User: The target is the 16S rRNA (guanine(966)-N(2))-methyltransferase RsmD from a Dadabacteria bacterium.

Target sequence: MRILTGQSKGKKLKVPRGKSLRPTASRIKKSIFDILGPEVVGTRVLDLFSGSGNLGIEALSLGAAFCVFVEKNPGTAGIIAQNLRSLGYTERSRILNFDFRKALSMLSAENCGFDVVFVDPPYELYEKTEPDELARDIRSVVGEKGVMVIEHPSRNVINSEGLDVRTKKYGGTSVSFLRRLD

Starting minibinder: MKKKLLKEIKKNIKLVKKMVKEAKKEYKKTGDKKFKKLYKDFKDLEKLMKKQYKYIKKDKDLGFLDEYEQIIKDMISFFKLLTKRHNKALKALQ

This is the structural model for those sequences.
């Protein structure tokens, strides 16, 4: 898994054991950051289902000011720490070793607002939770002009009341960009 | 430094275990769903702290100590948040 753009372009990320790189993930990551473009510069980013830190680290490489990484697995959180240290991003990052709901509860209690929120859960979560339900849970930590970037199965439709939703389809996978109306 | 961090984690695991028992006791006494949720959240936090203790204890490379310290500080901060919620729920019973 490699950083596609920015200051750390071409550098390799350490990944958790038993996980494989998927070509579709790299294509989708490229498309996400092509769409976000310069909006990433100077932003506060939340990577809510971080894994190896793929999305959040890409944002840091492109000039995001700060990234919070949420990862419930202690071993995987350690891999994020290794990647951040090797790339020199440790001081522009925070790792929360919690499941996403506990992390959101903590961040909301701290009155944290994020400009970009990446939401790329394991697809097993969507067997029990609709993407628009998940988006409602996350709104408390999204700044007034923030964007949620949700990766989900194309079969799931996001119809979140009070949000502007733009969806890009990549076969069986879609990415929806959700912003507050007004 | 690792030894100090591991001692701090172990101390907090003991404190979290106490709050697991207190939240369970209050749920059994009152039936109040706030205490059911607090019990679950304290129990989950106990498990996370124990897992992190295990990983830090096995890690022979102390180069990531600052990162582990920050992860643990955030777990302790969450414990304090849950404790405030527990105390608020107790006060509401009065």
């Amino acid at each position: 898994m490699r950083i596609l753009t920015g200051q750390s372009k071409g550098k390799k990320l350490k990944v958790p054991r038993g996980k494989s790189l998927r070509p579709t993930a790299s294509r989708i990551k490229k498309s996400i950051f092509d769409i976000l473009g310069p909006e990433v510069v100077g932003t506060r980013v939340l990577d809510l289902f971080s894994g190896s830190g793929n999305l959040g680290i890409e944002a840091l490489s492109l000039g995001a000011a700060f990234c919070v990484f949420v990862e419930k697995n202690p071993g995987t959180a350690g891999i994020i720490a290794q990647n951040l240290r090797s790339l020199g991003y440790t001081e522009r990052s925070r790792i929360l070793n919690f499941d996403f709901r506990k992390a959101l509860s903590m961040l909301s209690a701290e009155n944290c607002g994020f400009d970009v929120v990446f939401v790329d859960p394991p697809y097993e979560l969507y067997e029990k939770t609709e993407p628009d339900e998940l988006a409602r849970d996350i709104r408390s930590v999204v700044g007034e002009k923030g964007v949620m970037v949700i990766e989900h199965p194309s079969r799931n439709v996001i119809n979140s009341e009070g949000l502007d939703v733009r969806t890009k389809k990549y076969g069986g996978t879609s990415v929806s960009f959700l912003r507050r109306l007004d | 430094m690792k030894k100090k961090l591991l001692k701090e984690i172990k101390k907090n695991i003991k404190l979290v275990k106490k709050m697991v028992k207190e939240a369970k006791k209050e749920y059994k006494k009152t039936g109040d769903k706030k205490f059911k949720k607090l019990y679950k959240d304290f129990k989950d936090l106990e498990k996370l702290m124990k897992k992190q203790y295990k990983y830090i204890k096995k890690d022979k490379d102390l180069g990531f100590l600052d990162e582990y310290e920050q992860i643990i500080k955030d777990m302790i901060s969450f414990f304090k948040l849950l404790t405030k919620r527990h105390n608020k729920a107790l006060k509401a019973l009065q």

Expert: All structures and changes in binding discussed here are computational predictions, unconfirmed by measurement.

User: With the starting binder as the reference, what do Asp41Glu and Gln52Val in helix 2 do?

Expert: Together they are expected to reduce affinity sharply. Asp41 forms a salt bridge with target Lys102, which the longer glutamate hardly reaches. Valine meets target Pro74 but cannot replace Gln52's hydrogen bond to target Asn97. Either loss could be responsible.

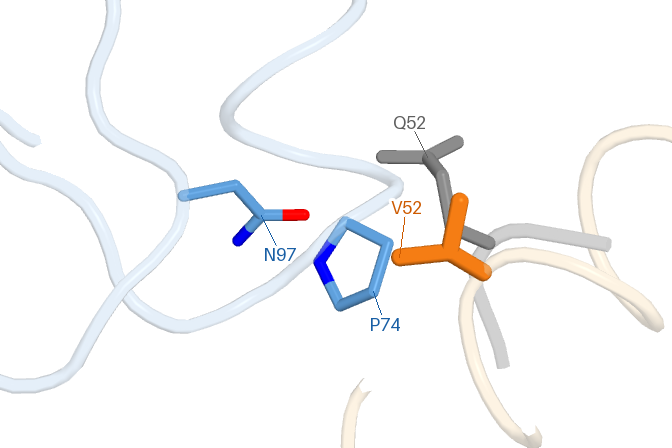
Gln52Val beside target Pro74 and Asn97, with the old side chain gray, the new one orange and target residues blue. Here and below, any dashes link polar atoms that lie close in one sampled model; only those that persist from model to model count as bonds in the text.

User: What about Asn12Glu in helix 1?

Expert: Affinity is expected to stay about the same, so the reference stands. Neither side chain makes lasting contact with the target. Binder Gln52 loses its hydrogen bond here too, suggesting that bond is dispensable.

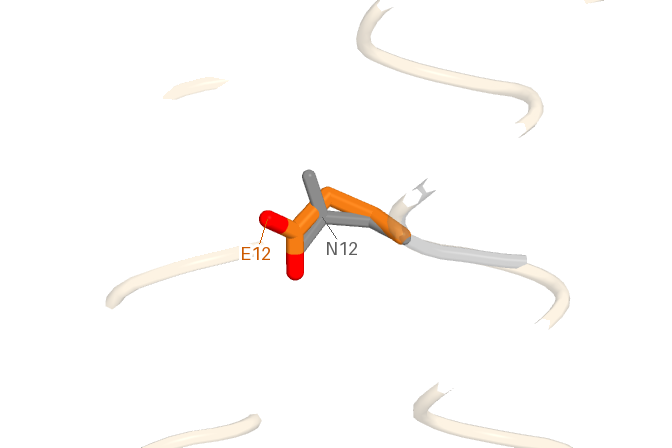
Asn12Glu, with no target residue near enough to draw.

User: And Phe78Ile in helix 3?

Expert: A large reduction in affinity is expected. Phe78 nestles against target Phe98, Lys102 and Met106, whereas the mutant has no reliably predicted placement. Isoleucine is also hydrophobic, but branching next to the backbone may give it the wrong shape.

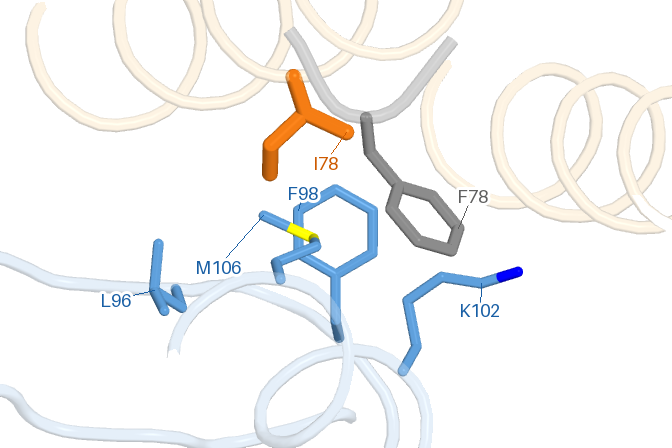
Phe78Ile with target Leu96, Phe98, Lys102 and Met106.

User: How does Leu81Phe, one turn along, fare?

Expert: It is expected to reduce affinity. Both side chains lie against target Ala109, so the ring finds no new partner, while binder Lys51 leaves target Pro74. The extra bulk may shift the binder.

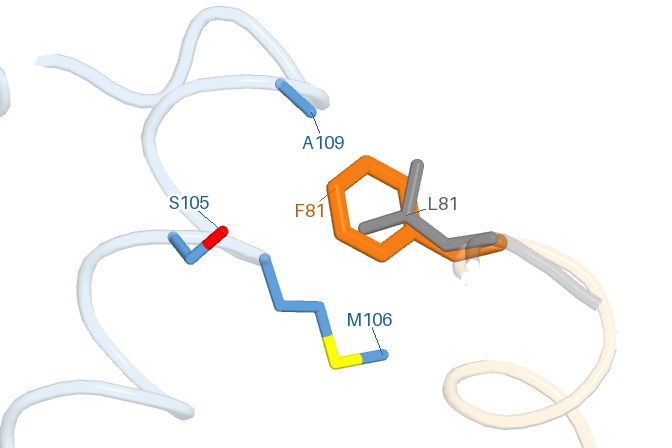
Leu81Phe near target Ser105, Met106 and Ala109.

User: What happens with Asp44Lys in helix 2?

Expert: This mutation is expected to reduce affinity greatly. Asp44 shares target Lys102 with binder Asp41 as a salt-bridge partner. Reversing the charge probably turns attraction into repulsion, and the binding mode becomes uncertain.

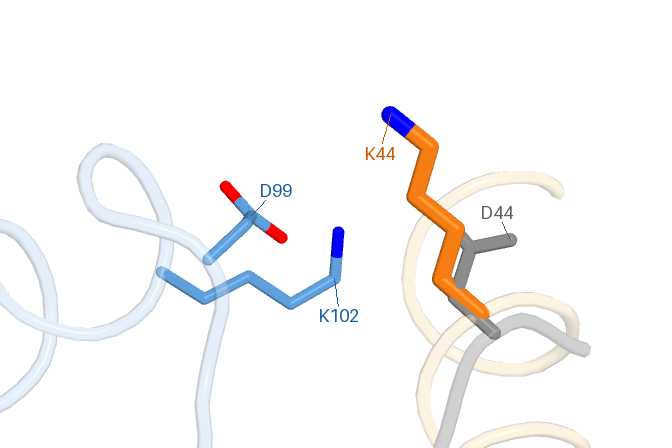
Asp44Lys alongside target Asp99 and Lys102.

User: Suppose Tyr55Arg in helix 2 is combined with Arg85Ile in helix 3?

Expert: Expect a steep drop in affinity. Tyr55 covers target Pro74 and Gly75, a surface suited to a flat ring, and binder Arg85 hydrogen-bonds to target Ser105, which isoleucine's side chain cannot do. The mutant cannot be placed reliably, and the two effects are inseparable.

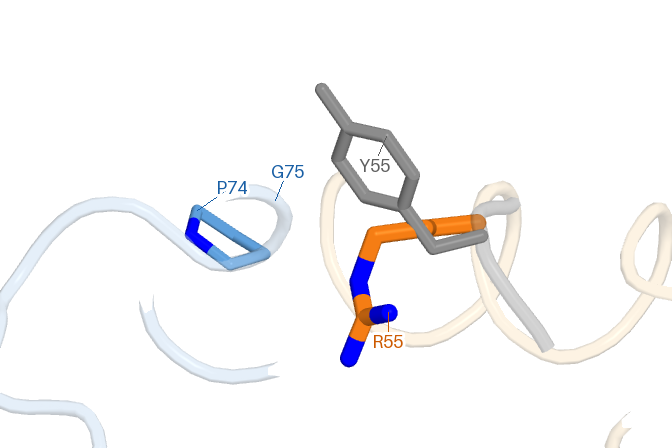
Tyr55Arg by target Pro74 and Gly75, with the mutant overlaid on the reference pose.

User: What about Lys51Glu in helix 2 with Phe78Tyr?

Expert: The pair is expected to reduce affinity. Tyrosine keeps phenylalanine's partners, but Glu51 only grazes target Pro74, where lysine rests, and binder Asp41 loses its salt bridge to target Lys102. The added hydroxyl, the reversed charge or both could be the cause.

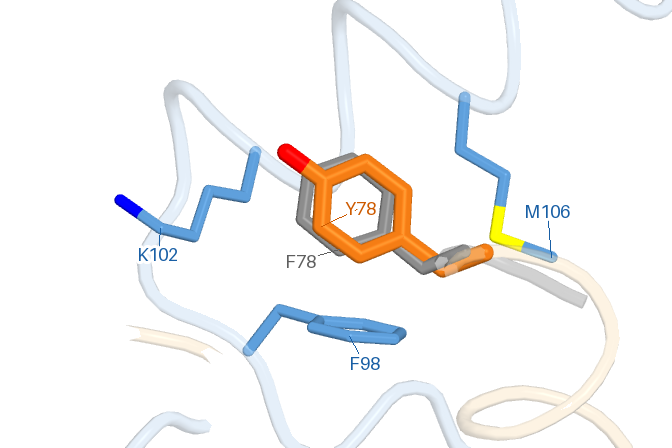
Phe78Tyr with target Phe98, Lys102 and Met106.

User: And Glu67Arg with Leu81Val, both in helix 3?

Expert: Affinity is expected to fall substantially. Glu67 touches target Ala81 and Thr90 and forms a salt bridge with target Arg85, which an arginine would probably repel. Valine also offers less reach toward target Ala109. With no dependable model of the complex, neither can be singled out.

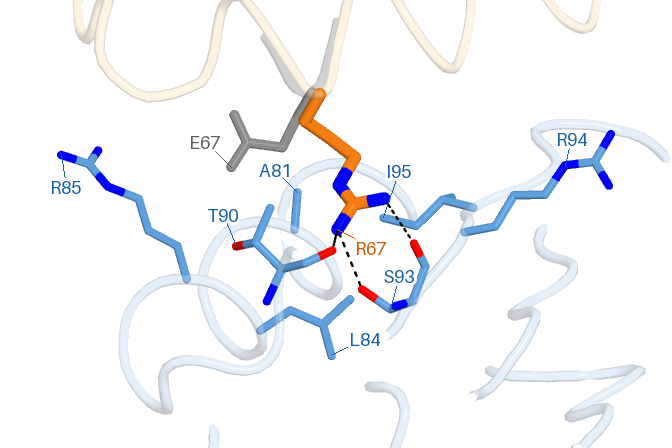
Glu67Arg among target residues including Ala81, Arg85, Thr90 and Arg94.

User: What does Phe78Trp do?

Expert: It is expected to reduce affinity severely, and leaves the binder's position unresolved. The double ring may be too large for the space phenylalanine occupies between target Phe98, Lys102 and Met106.

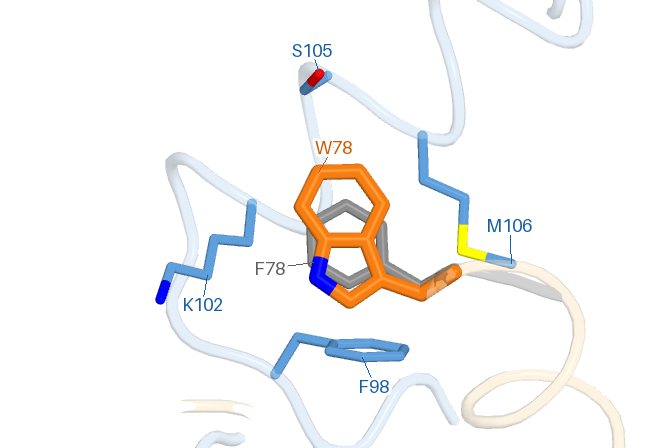
Phe78Trp near target Phe98, Lys102, Ser105 and Met106.

User: How about Ile71Leu in helix 3 together with Phe78Met?

Expert: The expected result is a large loss of affinity. Leu71 still meets target Ile95, and Met78 keeps phenylalanine's partners. Nearby contacts rearrange, with binder Asp74 trading target Met106 for Phe98, but these shifts do not clearly explain so big a loss.

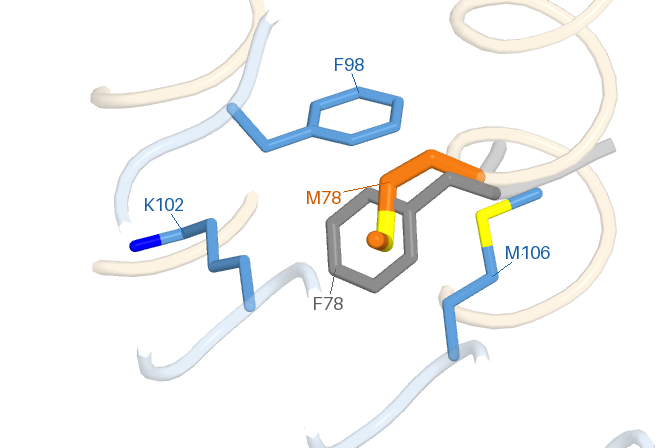
Phe78Met with target Phe98, Lys102 and Met106.

User: And Leu48Asp in helix 2?

Expert: This is expected to reduce affinity. Aspartate gives up leucine's contact with target Phe98 and forms a salt bridge with target Lys102, while binder Asp41 loses its own. The binder apparently sacrifices hydrophobic packing merely to relocate a charge pair.

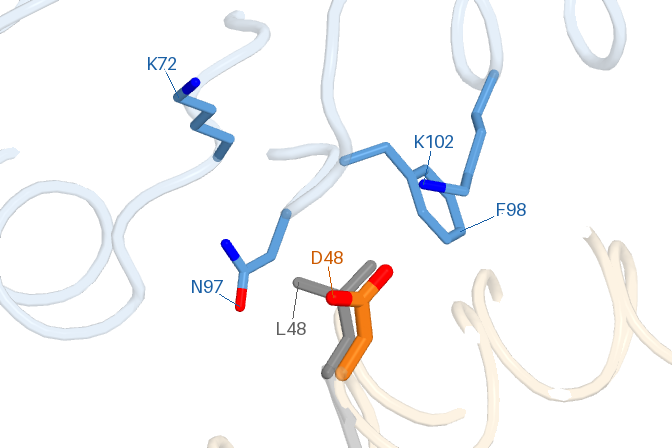
Leu48Asp near target Lys72, Asn97, Phe98 and Lys102.

User: What comes of Lys51Val with Asp74Met in helix 3?

Expert: A major reduction in affinity is expected, with no trustworthy bound arrangement. Asp74 touches target Leu96 and Met106 and forms a salt bridge with target Arg94. Losing that charge is a plausible cause, though replacing Lys51 beside target Pro74 may contribute.

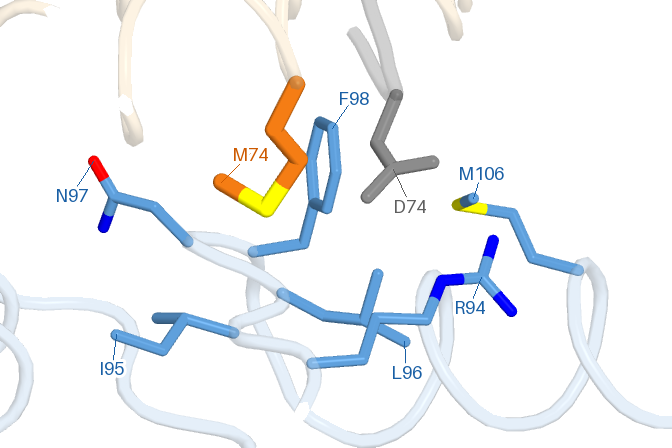
Asp74Met among target residues including Arg94, Leu96, Phe98 and Met106.

User: What about Met75Ala in helix 3?

Expert: It is expected to enhance affinity, and this mutant becomes the reference. Methionine lies against target Asn97 and Phe98, while alanine touches only Phe98. Binder Leu48 and Ile71 now reach Asn97, and binder Gln52 meets target Pro74 as Lys51 leaves it. Trimming the side chain may let its neighbors settle closer.

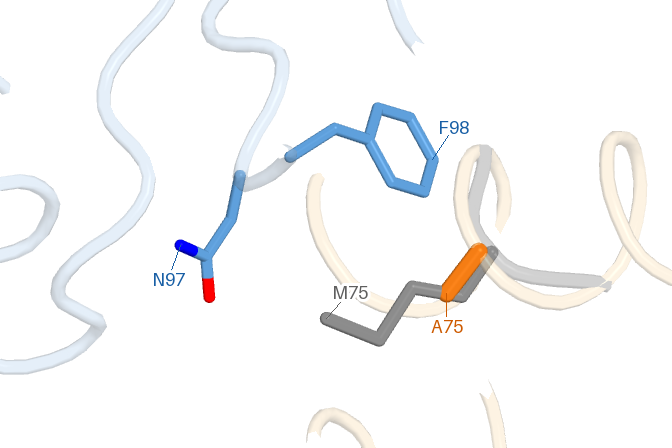
Met75Ala beside target Asn97 and Phe98.

User: And Asp74Glu on that reference?

Expert: Affinity is expected to rise, so the mutation is carried forward. Glutamate keeps the salt bridge with target Arg94 and the contact with Leu96, while its longer chain also rests against Arg94 and Phe98. Binder Ile71 additionally reaches target Ala77. The retained charge seems to suit this site, though the added packing need not explain the gain.

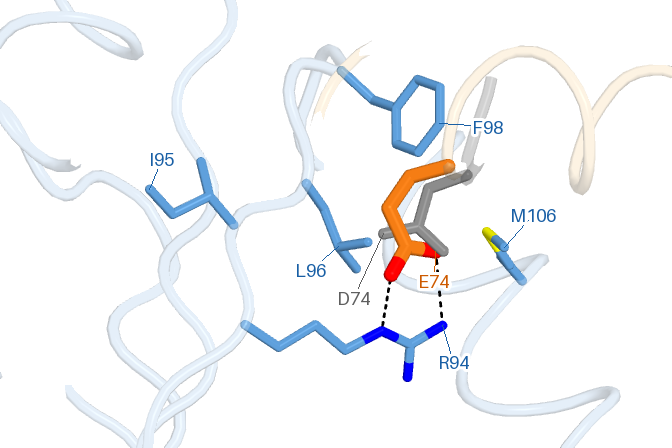
Asp74Glu with target Arg94, Ile95, Leu96, Phe98 and Met106.

User: How do Lys51Ala and Phe64Ile, the latter in the loop before helix 3, compare?

Expert: Together they are expected to enhance affinity, and both join the reference. In the preceding model, Phe64 touches only target Gln82, whereas isoleucine fits along Gly78, Ala81, Gln82 and Arg85 of that helix. Lys51 is back against target Pro74 in that model, and alanine largely gives this up. The broader loop contact is a plausible reason, but neither mutation is tested alone.

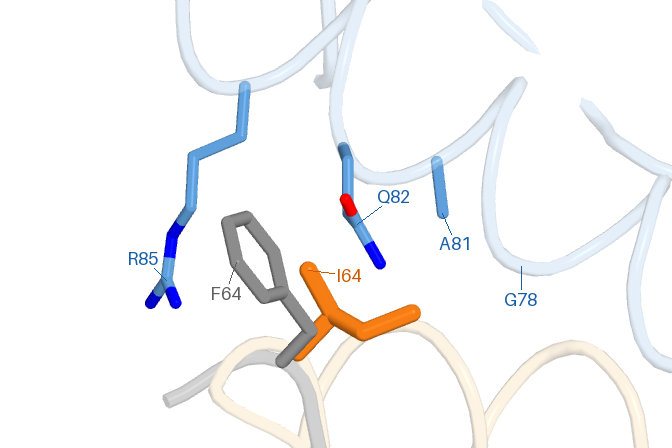
Phe64Ile along target Gly78, Ala81, Gln82 and Arg85.

User: What does Phe78Leu do here?

Expert: Little change in affinity is expected, and the reference keeps Phe78. Leucine holds target Phe98 and Lys102 but loses Met106, which binder Leu81 picks up. An aromatic ring thus seems unnecessary, and shape may matter more, although the other substitutions here are made on a different reference.

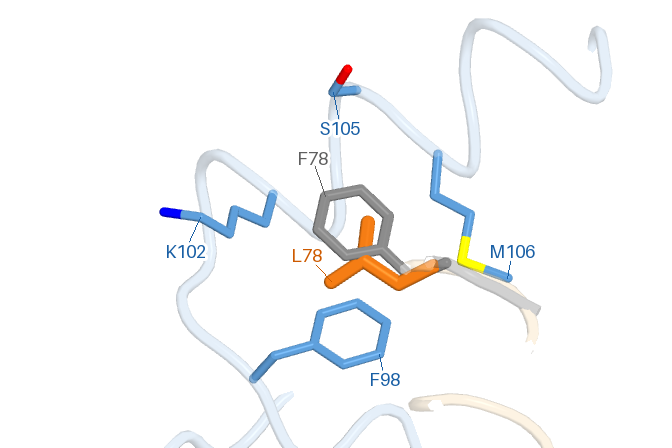
Phe78Leu near target Phe98, Lys102, Ser105 and Met106.

User: What if Glu74Asp restores the original residue?

Expert: Affinity is expected to be essentially unchanged, so Glu74 stays. Aspartate keeps the salt bridge with target Arg94 but loses Phe98, while binder Glu67 gains target Thr90 and binder Tyr68 gains target Pro74. Glutamate's earlier advantage appears to depend on the surrounding residues.

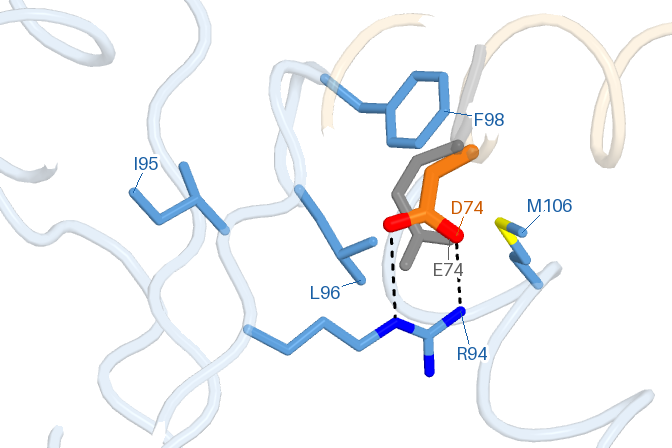
Glu74Asp with target Arg94, Ile95, Leu96, Phe98 and Met106.

User: And Leu82Phe in helix 3?

Expert: This is expected to reduce affinity drastically. Neither residue touches the target consistently, yet contacts loosen between binder Asp41 and target Lys102, and between binder Glu74 and target Arg94. The ring may disturb the packing of the binder's own helices, though the contacts do not establish this.

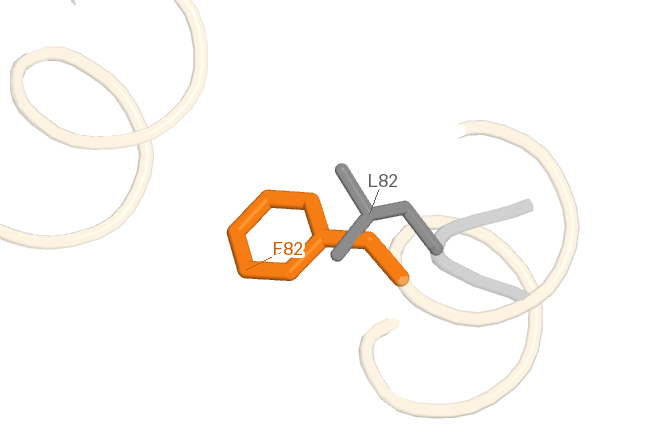
Leu82Phe, with no target residue close enough to show.

User: Which design is best overall, and what does this target want?

Expert: The best carries Lys51Ala, Phe64Ile, Asp74Glu and Met75Ala, and is expected to have much higher affinity than the start, with a confidently predicted interface.

Final minibinder: MKKKLLKEIKKNIKLVKKMVKEAKKEYKKTGDKKFKKLYKDFKDLEKLMKAQYKYIKKDKDLGILDEYEQIIKEAISFFKLLTKRHNKALKALQ

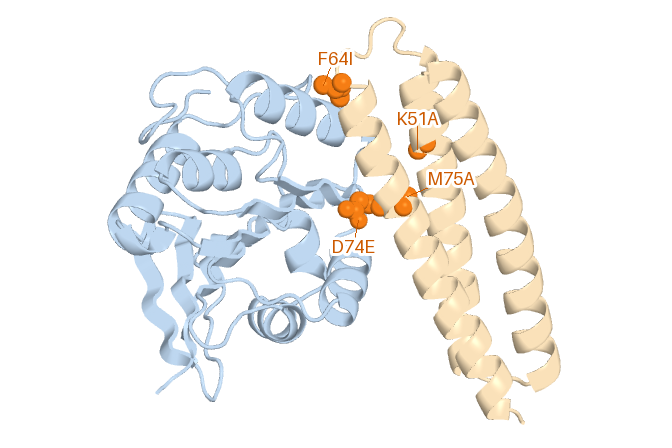
The final complex, with the target pale blue, the binder pale orange and side chains that differ from the start as orange spheres.

The predictions favor acidic binder residues facing the target's positive charges: Asp41 and Asp44 at Lys102, Glu67 at Arg85, and glutamate or aspartate at position 74 for Arg94. The case for Asp41 and Glu67 rests on contacts and paired mutations.

Around target Phe98, they favor fitted hydrophobic side chains: leucine at binder position 48, phenylalanine or leucine at 78, and a small alanine at 75. The best design also uses Ile64 along the target helix, Ile71 at target Ile95, Tyr55 over target Pro74 and Gly75, and binder Arg85 at target Ser105, though their individual contributions remain untested.

The predictions disfavor removing or reversing those acidic charges, aspartate at binder position 48, isoleucine or tryptophan at 78, and phenylalanine at 81 or 82, even though position 82 makes no lasting contact with the target.